Designing a minibinder against an LmbU family regulator

The target was an LmbU family transcriptional regulator from Streptomycetaceae, possibly just one domain of it. The site was a long, mostly helical surface, rich in aromatic and aliphatic side chains, with polar groups along its margin.

Target sequence: MPKPMPTPPVRRAAPTGGPFHPGRPGAEGAAQALPTSLRLPPDLPLDAWLRIGGRLQSTANSFAWWAGDWLIHGSTSYPGRYREAIAGTSLGYQTLRNYAWVARKFEPARRRANLSFQHHQEVAALPPEEQERWLDRATEARWPRSELRRRLRGRSAPSTTRLQFDLPDDRWAAWQQAAGRADTDLPTWLTHLADRAAAEA

The starting binder had 83 residues and laid two helices against this surface.

Starting binder sequence: DKEKYYAKKFEYFLEEFGKFRLELSRLLEKIPDSKDPEEYKKYFKEFAELFESFNKLSDEFDDFWEEAKRDLKKKRKKEKKKS

Predicted starting complex, target first:
């Protein structure tokens, strides 16, 4: 009598009764990120190419979470064998322990599918409410992990105020052109003008 | 020429992730079922080495992918503003 598999979700856990095998790609999936090769059509549209890259990124993130969850299970269920087996000092052992540590910090419900494992790693040492705030900011601003890391290094940075306002499209275009003529970007150009005007008032 | 660079790098990452997936499958088929601590140590040494390589690859891909997305979005914005 086969036992049901009520939880965890099939995508994130190995099936019962056999060695774990991360999903087998179908023989028909030639245009997808496949385990051994990929042939892309020469005229692949850009948006399709971007979708394939996003799938590869999502798949890579899943391996890190899966390894962490698997090691947590091992440490709970087989503590003598697990602890001894991963006690090494090489970068590989540090990576495995780090995956488990990050996975302990983020129960599955708190994991942001739109952010990478590395985003979570960057904030894993923070208290939970700070983790949520930083991950919210990274989501809203679409920060890559390197930008999140950079911002974390400066989290005691000087006080700043964010200014936001709406511009009609024609004004936006005119201001961008003016900044370009001054060989600078729009925020720098606007700040310079505002500073000068404030000093003259 | 940037598109050719990004396509070449993307093929590289696809191949490297494919190698990783094959090696992971090989290791998972070799999980020791013995009580010998030395067999477990050998197994996890290989596992650790594989995931060290994966972690480096994953970090490199994330940086590459963010760069590629950023550059292609800038190109689309410039084309819109000039039309």
């Amino acid at each position: 009598m086969p036992k049901p598999m009520p939880t965890p979700p099939v995508r994130r856990a190995a099936p019962t009764g056999g060695p774990f095998h991360p999903g087998r790609p179908g023989a028909e999936g030639a245009a997808q990120a496949l385990p051994t090769s990929l042939r892309l059509p020469p005229d692949l549209p850009l948006d399709a190419w971007l979708r394939i890259g996003g799938r590869l990124q999502s798949t890579a993130n899943s391996f890190a979470w899966w390894a962490g969850d698997w090691l947590i299970h091992g440490s709970t269920s087989y503590p003598g064998r697990y602890r001894e087996a991963i006690a090494g000092t090489s970068l590989g052992y540090q990576t495995l322990r780090n995956y488990a540590w990050v996975a302990r910090k983020f129960e599955p419900a708190r994991r942001r599918a739109n952010l990478s494992f590395q985003h979570h790693q960057e904030v894993a040492a923070l208290p939970p409410e700070e983790q949520e705030r930083w991950l919210d900011r990274a989501t809203e601003a679409r920060w890559p992990r390197s930008e999140l890391r950079r911002r974390l290094r400066g989290r005691s940075a000087p006080s700043t105020t964010r200014l936001q306002f709406d511009l009609p499209d024609d004004r936006w275009a005119a201001w961008q052109q003016a900044a370009g003529r001054a060989d600078t970007d729009l925020p720098t150009w606007l700040t310079h003008l505002a500073d000068r005007a404030a000093a003259e008032a | 020429d940037k598109e050719k660079y990004y396509a070449k790098k993307f093929e590289y990452f696809l191949e490297e992730f494919g190698k990783f997936r094959l090696e992971l499958s090989r290791l998972l088929e070799k999980i020791p079922d013995s009580k010998d601590p030395e067999e477990y140590k050998k197994y996890f040494k290989e596992f650790a080495e594989l995931f060290e390589s994966f972690n480096k690859l994953s970090d490199e891909f994330d940086d590459f992918w963010e760069e590629a997305k950023r550059d292609l979005k800038k190109k689309r914005k410039k084309e819109k503003k000039k039309s």

Every structure and outcome described here was computed, and none was measured. Each mutant carried one or more swaps in the binder and was compared with the reference, the best design up to that point.

1. Changing tryptophan 65 to tyrosine, in the second helix, improved the modelled interface. The tryptophan had lain against target Trp49, Leu50 and Gly53. The tyrosine gave up Trp49, packed on Leu50, Gly53 and Gly54, and hydrogen-bonded to the backbone of Leu50 and Gly54. Glycines leave the main chain accessible, which probably suited a ring tipped with a hydroxyl. This mutant became the reference.

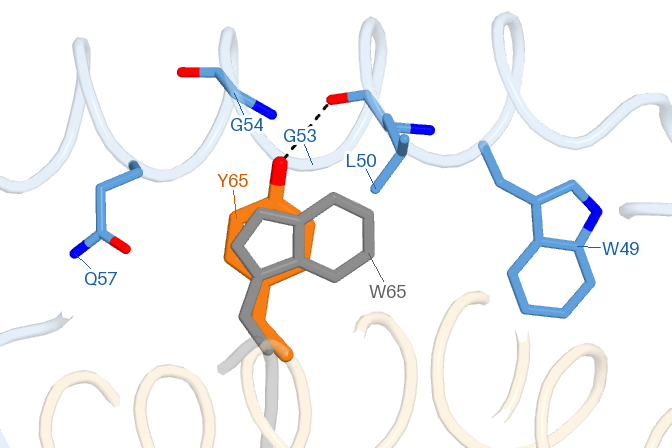
Tryptophan 65 to tyrosine beside target Trp49, Leu50, Gly53 and Gly54, with the old side chain gray, the new one orange and target residues blue. In every panel, a dashed line is a polar contact in that particular model; the text goes by what most predictions agree on, which may be fewer bonds.

2. Glutamate 3 to phenylalanine, early in the first helix, was predicted to be very harmful. The glutamate had no stable partner, whereas the ring reached target Leu46. Far away, binder Ala48 and Glu52 lost their packing on target Gly92, but the contacts did not explain so large a loss. The swap was dropped.

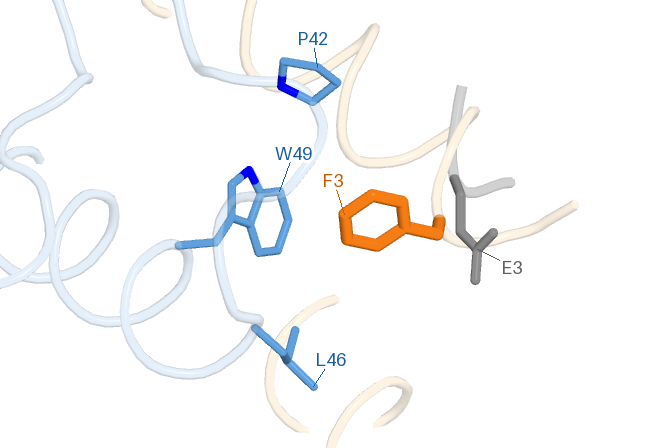
Glutamate 3 to phenylalanine, with target Pro42, Leu46 and Trp49.

3. With phenylalanine 44 changed to isoleucine, predicted affinity fell. From the second helix, the ring had reached target Trp70, Leu71, Ala85 and Ile86, and isoleucine retained only Ala85. The shorter, branched side chain apparently could not fill this hydrophobic pocket, so phenylalanine stayed.

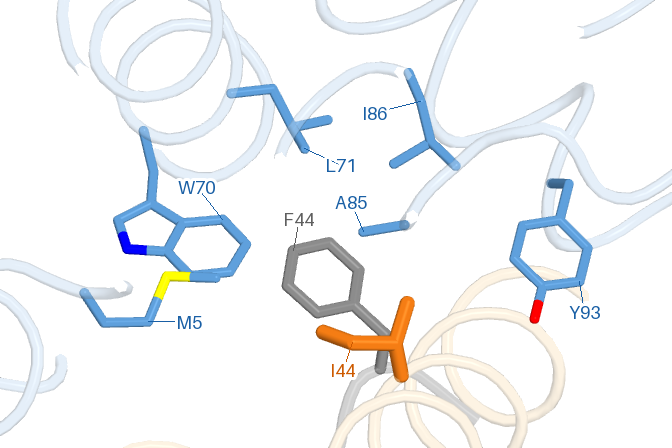
Phenylalanine 44 to isoleucine among target Trp70, Leu71, Ala85 and Ile86.

4. Alanine 7 to threonine and tyrosine 40 to phenylalanine were together predicted to be helpful. Threonine grazed target Trp49, where alanine had made no lasting contact. At the start of the second helix, phenylalanine kept the tyrosine's packing on target Arg81 and added Tyr82 and Ala85. Losing the hydroxyl may have let the ring settle closer, though neither swap was tested alone. Both entered the reference.

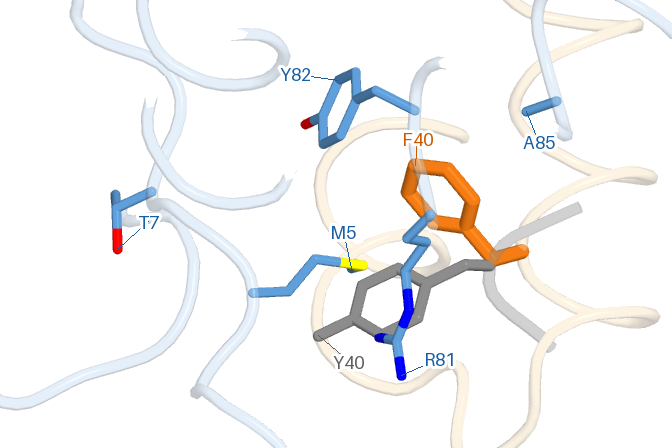
Tyrosine 40 to phenylalanine, with target Arg81, Tyr82 and Ala85.

5. Predicted affinity rose when glutamate 15 was changed to asparagine. The glutamate had packed from the first helix onto target Leu38, which asparagine only brushed. Removing a charge beside a hydrophobic residue may have helped, but the contacts offered no clear reason. Asparagine was carried forward.

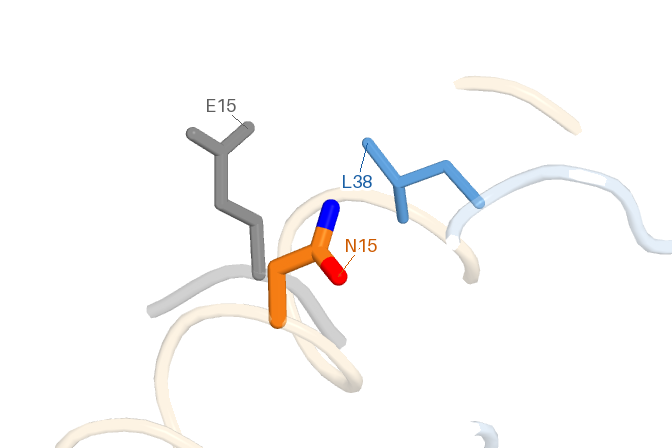
Glutamate 15 to asparagine beside target Leu38.

6. The next mutant paired alanine 48 to glutamine with phenylalanine 61 to tyrosine, and the modelled interface deteriorated sharply. Glutamine kept the alanine's contact with target Tyr93, reached Leu96 and hydrogen-bonded to Thr89. Tyrosine stayed on target Leu56 and Gln57 but exchanged packing on Gly53 for a backbone hydrogen bond. The new bonds may not have repaid the cost of burying polar groups on the second helix. Neither swap was kept.

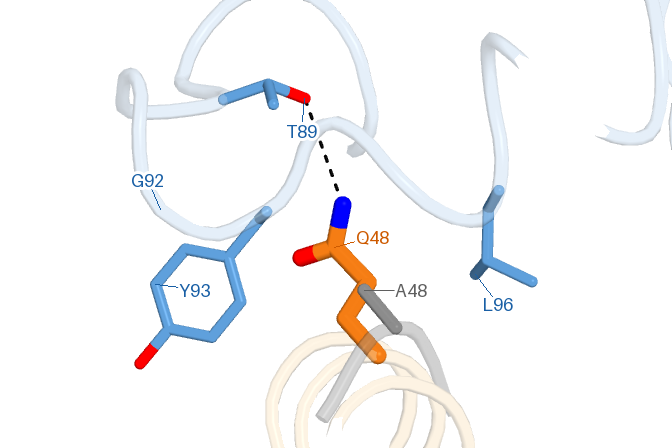
Alanine 48 to glutamine, with target Thr89, Tyr93 and Leu96.

7. Phenylalanine 13 to leucine, in the first helix, was predicted to be harmful. The ring had made only a glancing contact with target Leu56, and leucine made none that persisted. Binder Phe54 also lost target Tyr99, so the ring may have helped support the binder's own core. It was retained.

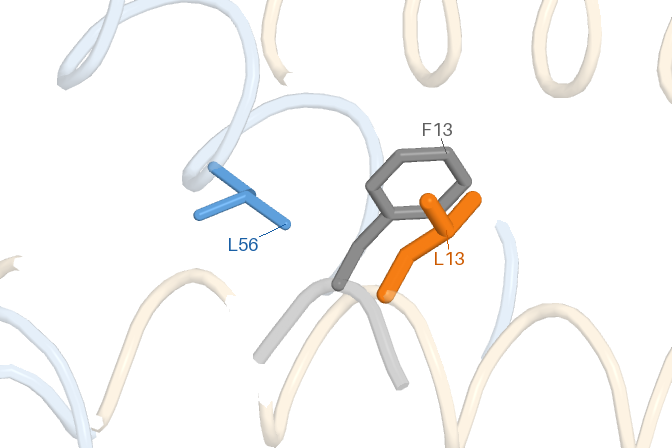
Phenylalanine 13 to leucine near target Leu56.

8. Glutamate 52 to glutamine, serine 58 to threonine and leucine 72 to lysine, all in the second helix, were predicted to be harmless as a set. Glutamine lost the glutamate's hydrogen bonds to target Gln94 and Thr95, while threonine, like serine, skimmed Ala60 and Gln118. Lysine gave up target Leu46 but formed a salt bridge with Asp47. Gains and losses may have cancelled, and the reference stood.

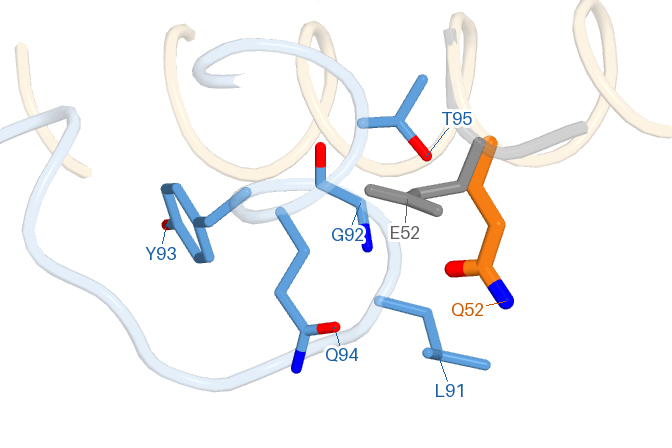
Glutamate 52 to glutamine, with target Leu91, Gly92, Gln94 and Thr95.

9. Combining aspartate 33 to leucine, alanine 48 to serine and phenylalanine 61 to leucine made predicted affinity fall steeply. Binder position 33, in the loop, had no steady partner in either form. Serine traded target Tyr93 for Leu96 and a hydrogen bond to the Gly92 backbone, and binder Leu61 no longer covered target Gly53. Weaker packing was a plausible cause, but blame could not be apportioned. All three were discarded.

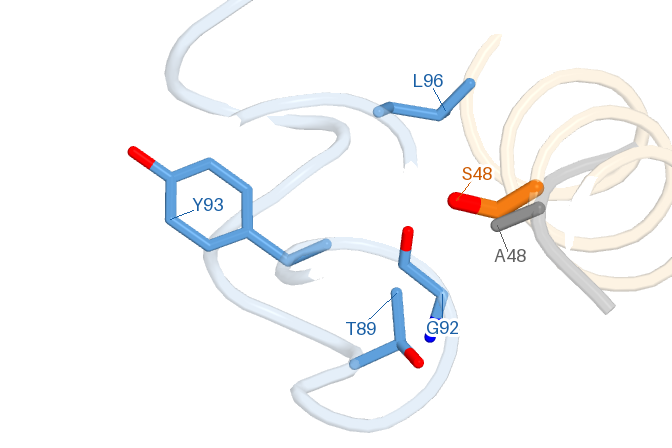
Alanine 48 to serine, with target Gly92, Tyr93 and Leu96.

10. The modelled interface deteriorated with glutamate 29 to arginine, aspartate 62 to asparagine and lysine 69 to leucine. Binder position 29 remained clear of the target. Asparagine kept the hydrogen bond to target Gln57 and added one to Gln118, and leucine packed on Leu50, which lysine had only grazed. These apparent gains left the result unexplained, and the set was rejected.

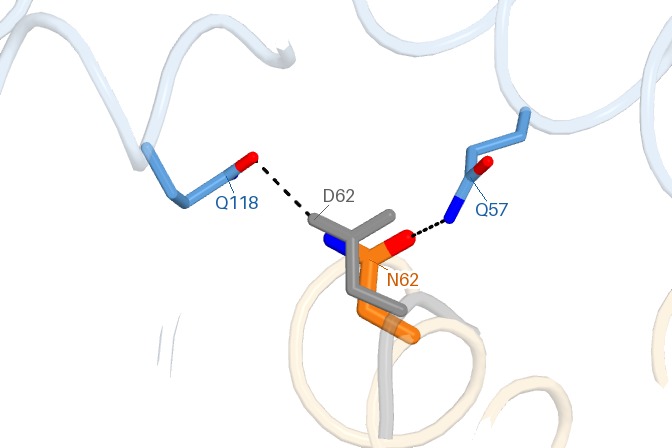
Aspartate 62 to asparagine, with target Gln57 and Gln118.

11. Arginine 21 to alanine, together with alanine 48 to glutamine, was predicted to be strongly harmful. Shortening the first-helix arginine removed its packing on target Ala31. The glutamine added contacts with target Thr95 and Leu96, but neighbouring binder Phe44 and Phe47 lost target Trp70 and Trp66, respectively, perhaps through crowding. The reference was unchanged.

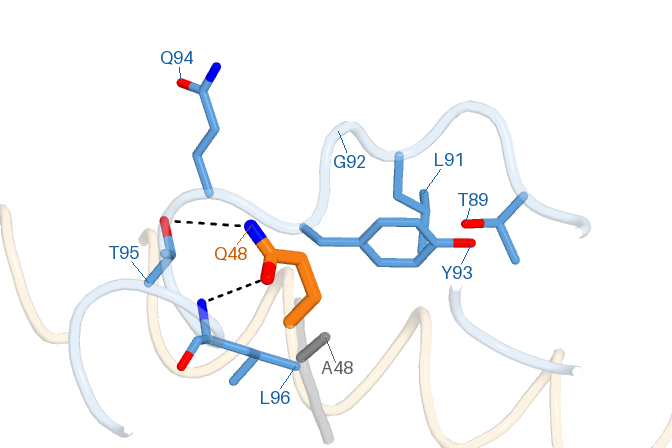
Alanine 48 to glutamine, with target Tyr93, Thr95 and Leu96.

12. Predicted affinity fell with phenylalanine 10 to glutamate. The first-helix ring had rested on target Trp49. Glutamate touched Leu40, Trp49 and Ile52 and hydrogen-bonded to Trp49 and the Gly53 backbone. However, the binder shifted, and its Glu52 lost hydrogen bonds to the backbone of target Gln94 and Thr95. A charge was probably costly in this greasy patch, and the swap was not kept.

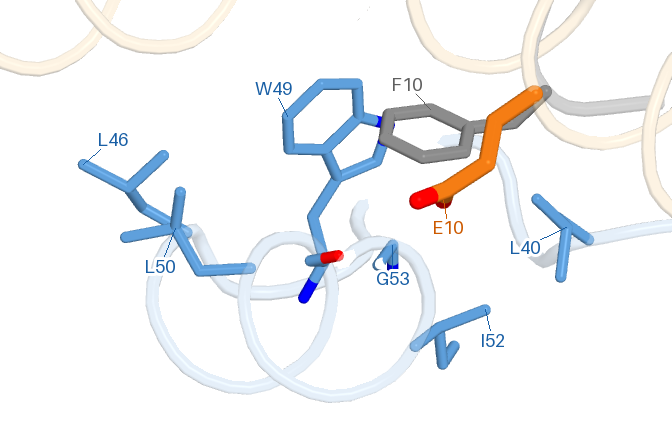
Phenylalanine 10 to glutamate among target Leu40, Trp49, Ile52 and Gly53.

13. Alanine 48 to glutamine, now on its own, was predicted to be harmful. The side chain extended beyond the alanine's partner, target Tyr93, to Leu96 and a hydrogen bond with Thr89, while binder Lys41 lost target Ala85. Taken with the earlier glutamine and serine mutants, this suggested a preference for something small and nonpolar. Alanine stayed.

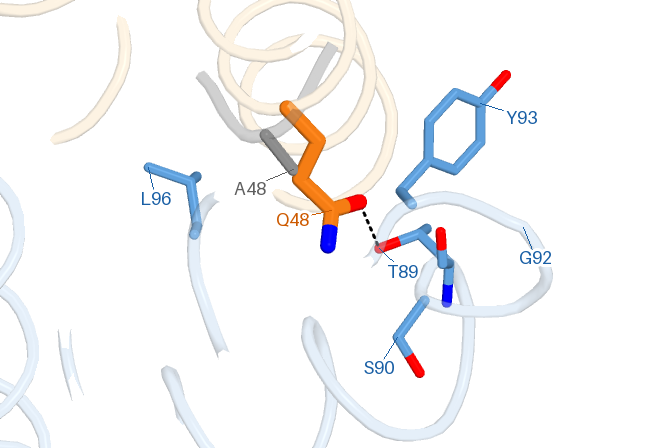
Alanine 48 to glutamine, with target Thr89, Gly92, Tyr93 and Leu96.

14. With lysine 35 to leucine and leucine 72 to glycine, the modelled interface deteriorated badly. The new leucine in the loop packed on target Arg81, which lysine had only brushed, but glycine lost the contacts with target Leu46, Asp47 and Leu50. Glycine also tends to destabilize helices, making it the likelier culprit, though it was not tested alone. Both were dropped.

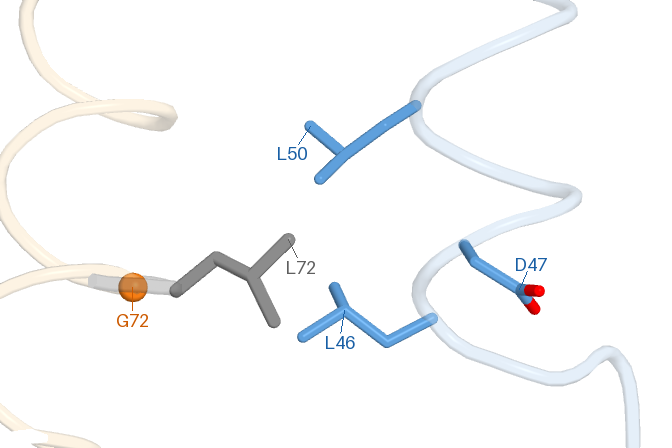
Leucine 72 to glycine, with target Leu46, Asp47 and Leu50.

15. Arginine 21 to glutamine, phenylalanine 47 to tyrosine and phenylalanine 54 to leucine brought a large fall in predicted affinity. Glutamine left target Ala31 for Phe20, hydrogen-bonding to its backbone. Tyrosine held target Trp70 but lost Trp66 and Leu96, and leucine held Phe63 but lost Ala60 and Tyr99. Thinner packing in the middle of the site probably contributed. None was adopted.

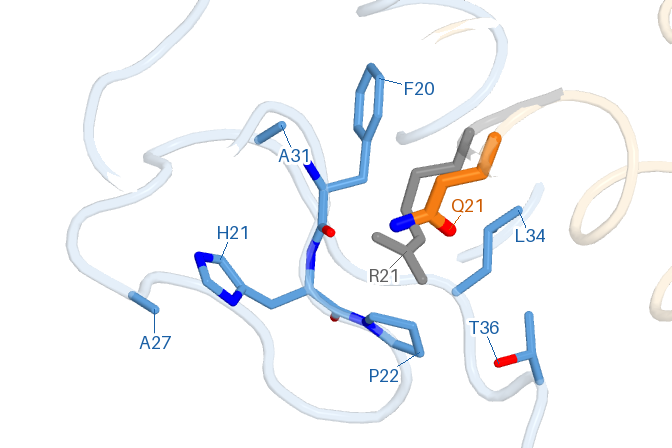
Arginine 21 to glutamine, with target Phe20 and Ala31.

16. Phenylalanine 10 to leucine, asparagine 55 to aspartate and aspartate 62 to glutamate together improved the modelled interface. Leucine added target Leu40 and Ile52 to the Trp49 contact, much as glutamate had, but without a charge. Aspartate kept the asparagine's hydrogen bond to target Tyr99 and also packed against it. The longer Glu62 of the binder exchanged a hydrogen bond to target Gln57 for bonds to Ser116 and Gln118. No swap could be credited individually, and all three were kept.

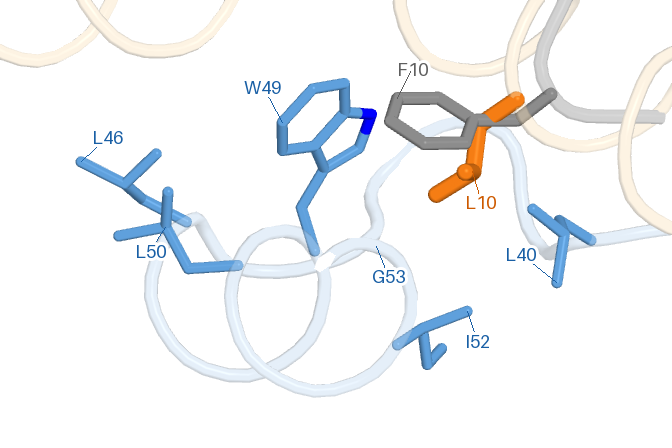
Phenylalanine 10 to leucine among target Leu40, Trp49 and Ile52.

That last mutant was the best overall, with a confidently modelled interface and predicted affinity far above the start. It had acquired Thr7, Leu10, Asn15, Phe40, Asp55, Glu62 and Tyr65.

Final binder sequence: DKEKYYTKKLEYFLNEFGKFRLELSRLLEKIPDSKDPEEFKKYFKEFAELFESFDKLSDEFEDFYEEAKRDLKKKRKKEKKKS

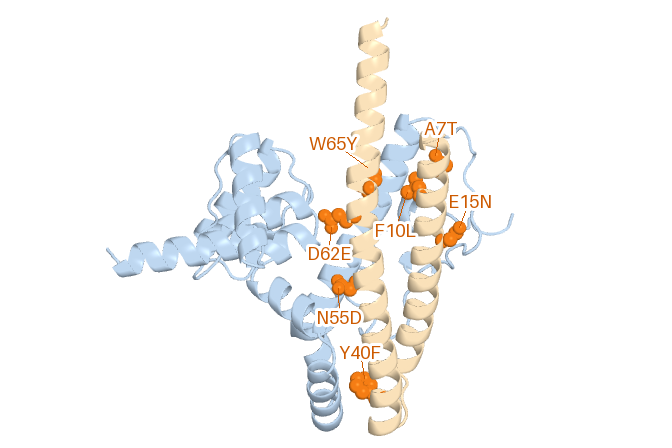
The final complex, with the target pale blue, the binder pale orange and side chains that differ from the start as orange spheres.

The predictions favored an aromatic core on the binder's second helix. Phe44 filled the pocket at target Trp70, Leu71 and Ile86, and the best design also kept Phe47, Phe51, Phe54 and Phe61 along the hydrophobic surface, with a small alanine at 48. On the first helix, they favored a nonpolar residue at 10 against target Leu40, Trp49 and Ile52, phenylalanine at 13, and asparagine at 15, which in the final model hydrogen-bonded to the backbone of target Ser37 and Leu38.

At the margins, the predictions favored binder Tyr65 against the backbone around target Gly54. The best design also placed acidic side chains at 52, 55 and 62, facing target Thr95, Tyr99 and Gln118, and at 59 and 63, facing target Arg145, although their separate worth was untested. The predictions argued against shrinking the core rings, a charge at binder position 10, a polar residue at 48, phenylalanine at 3 and probably glycine at 72. Extra hydrogen bonds did not rescue mutants that disturbed the hydrophobic fit.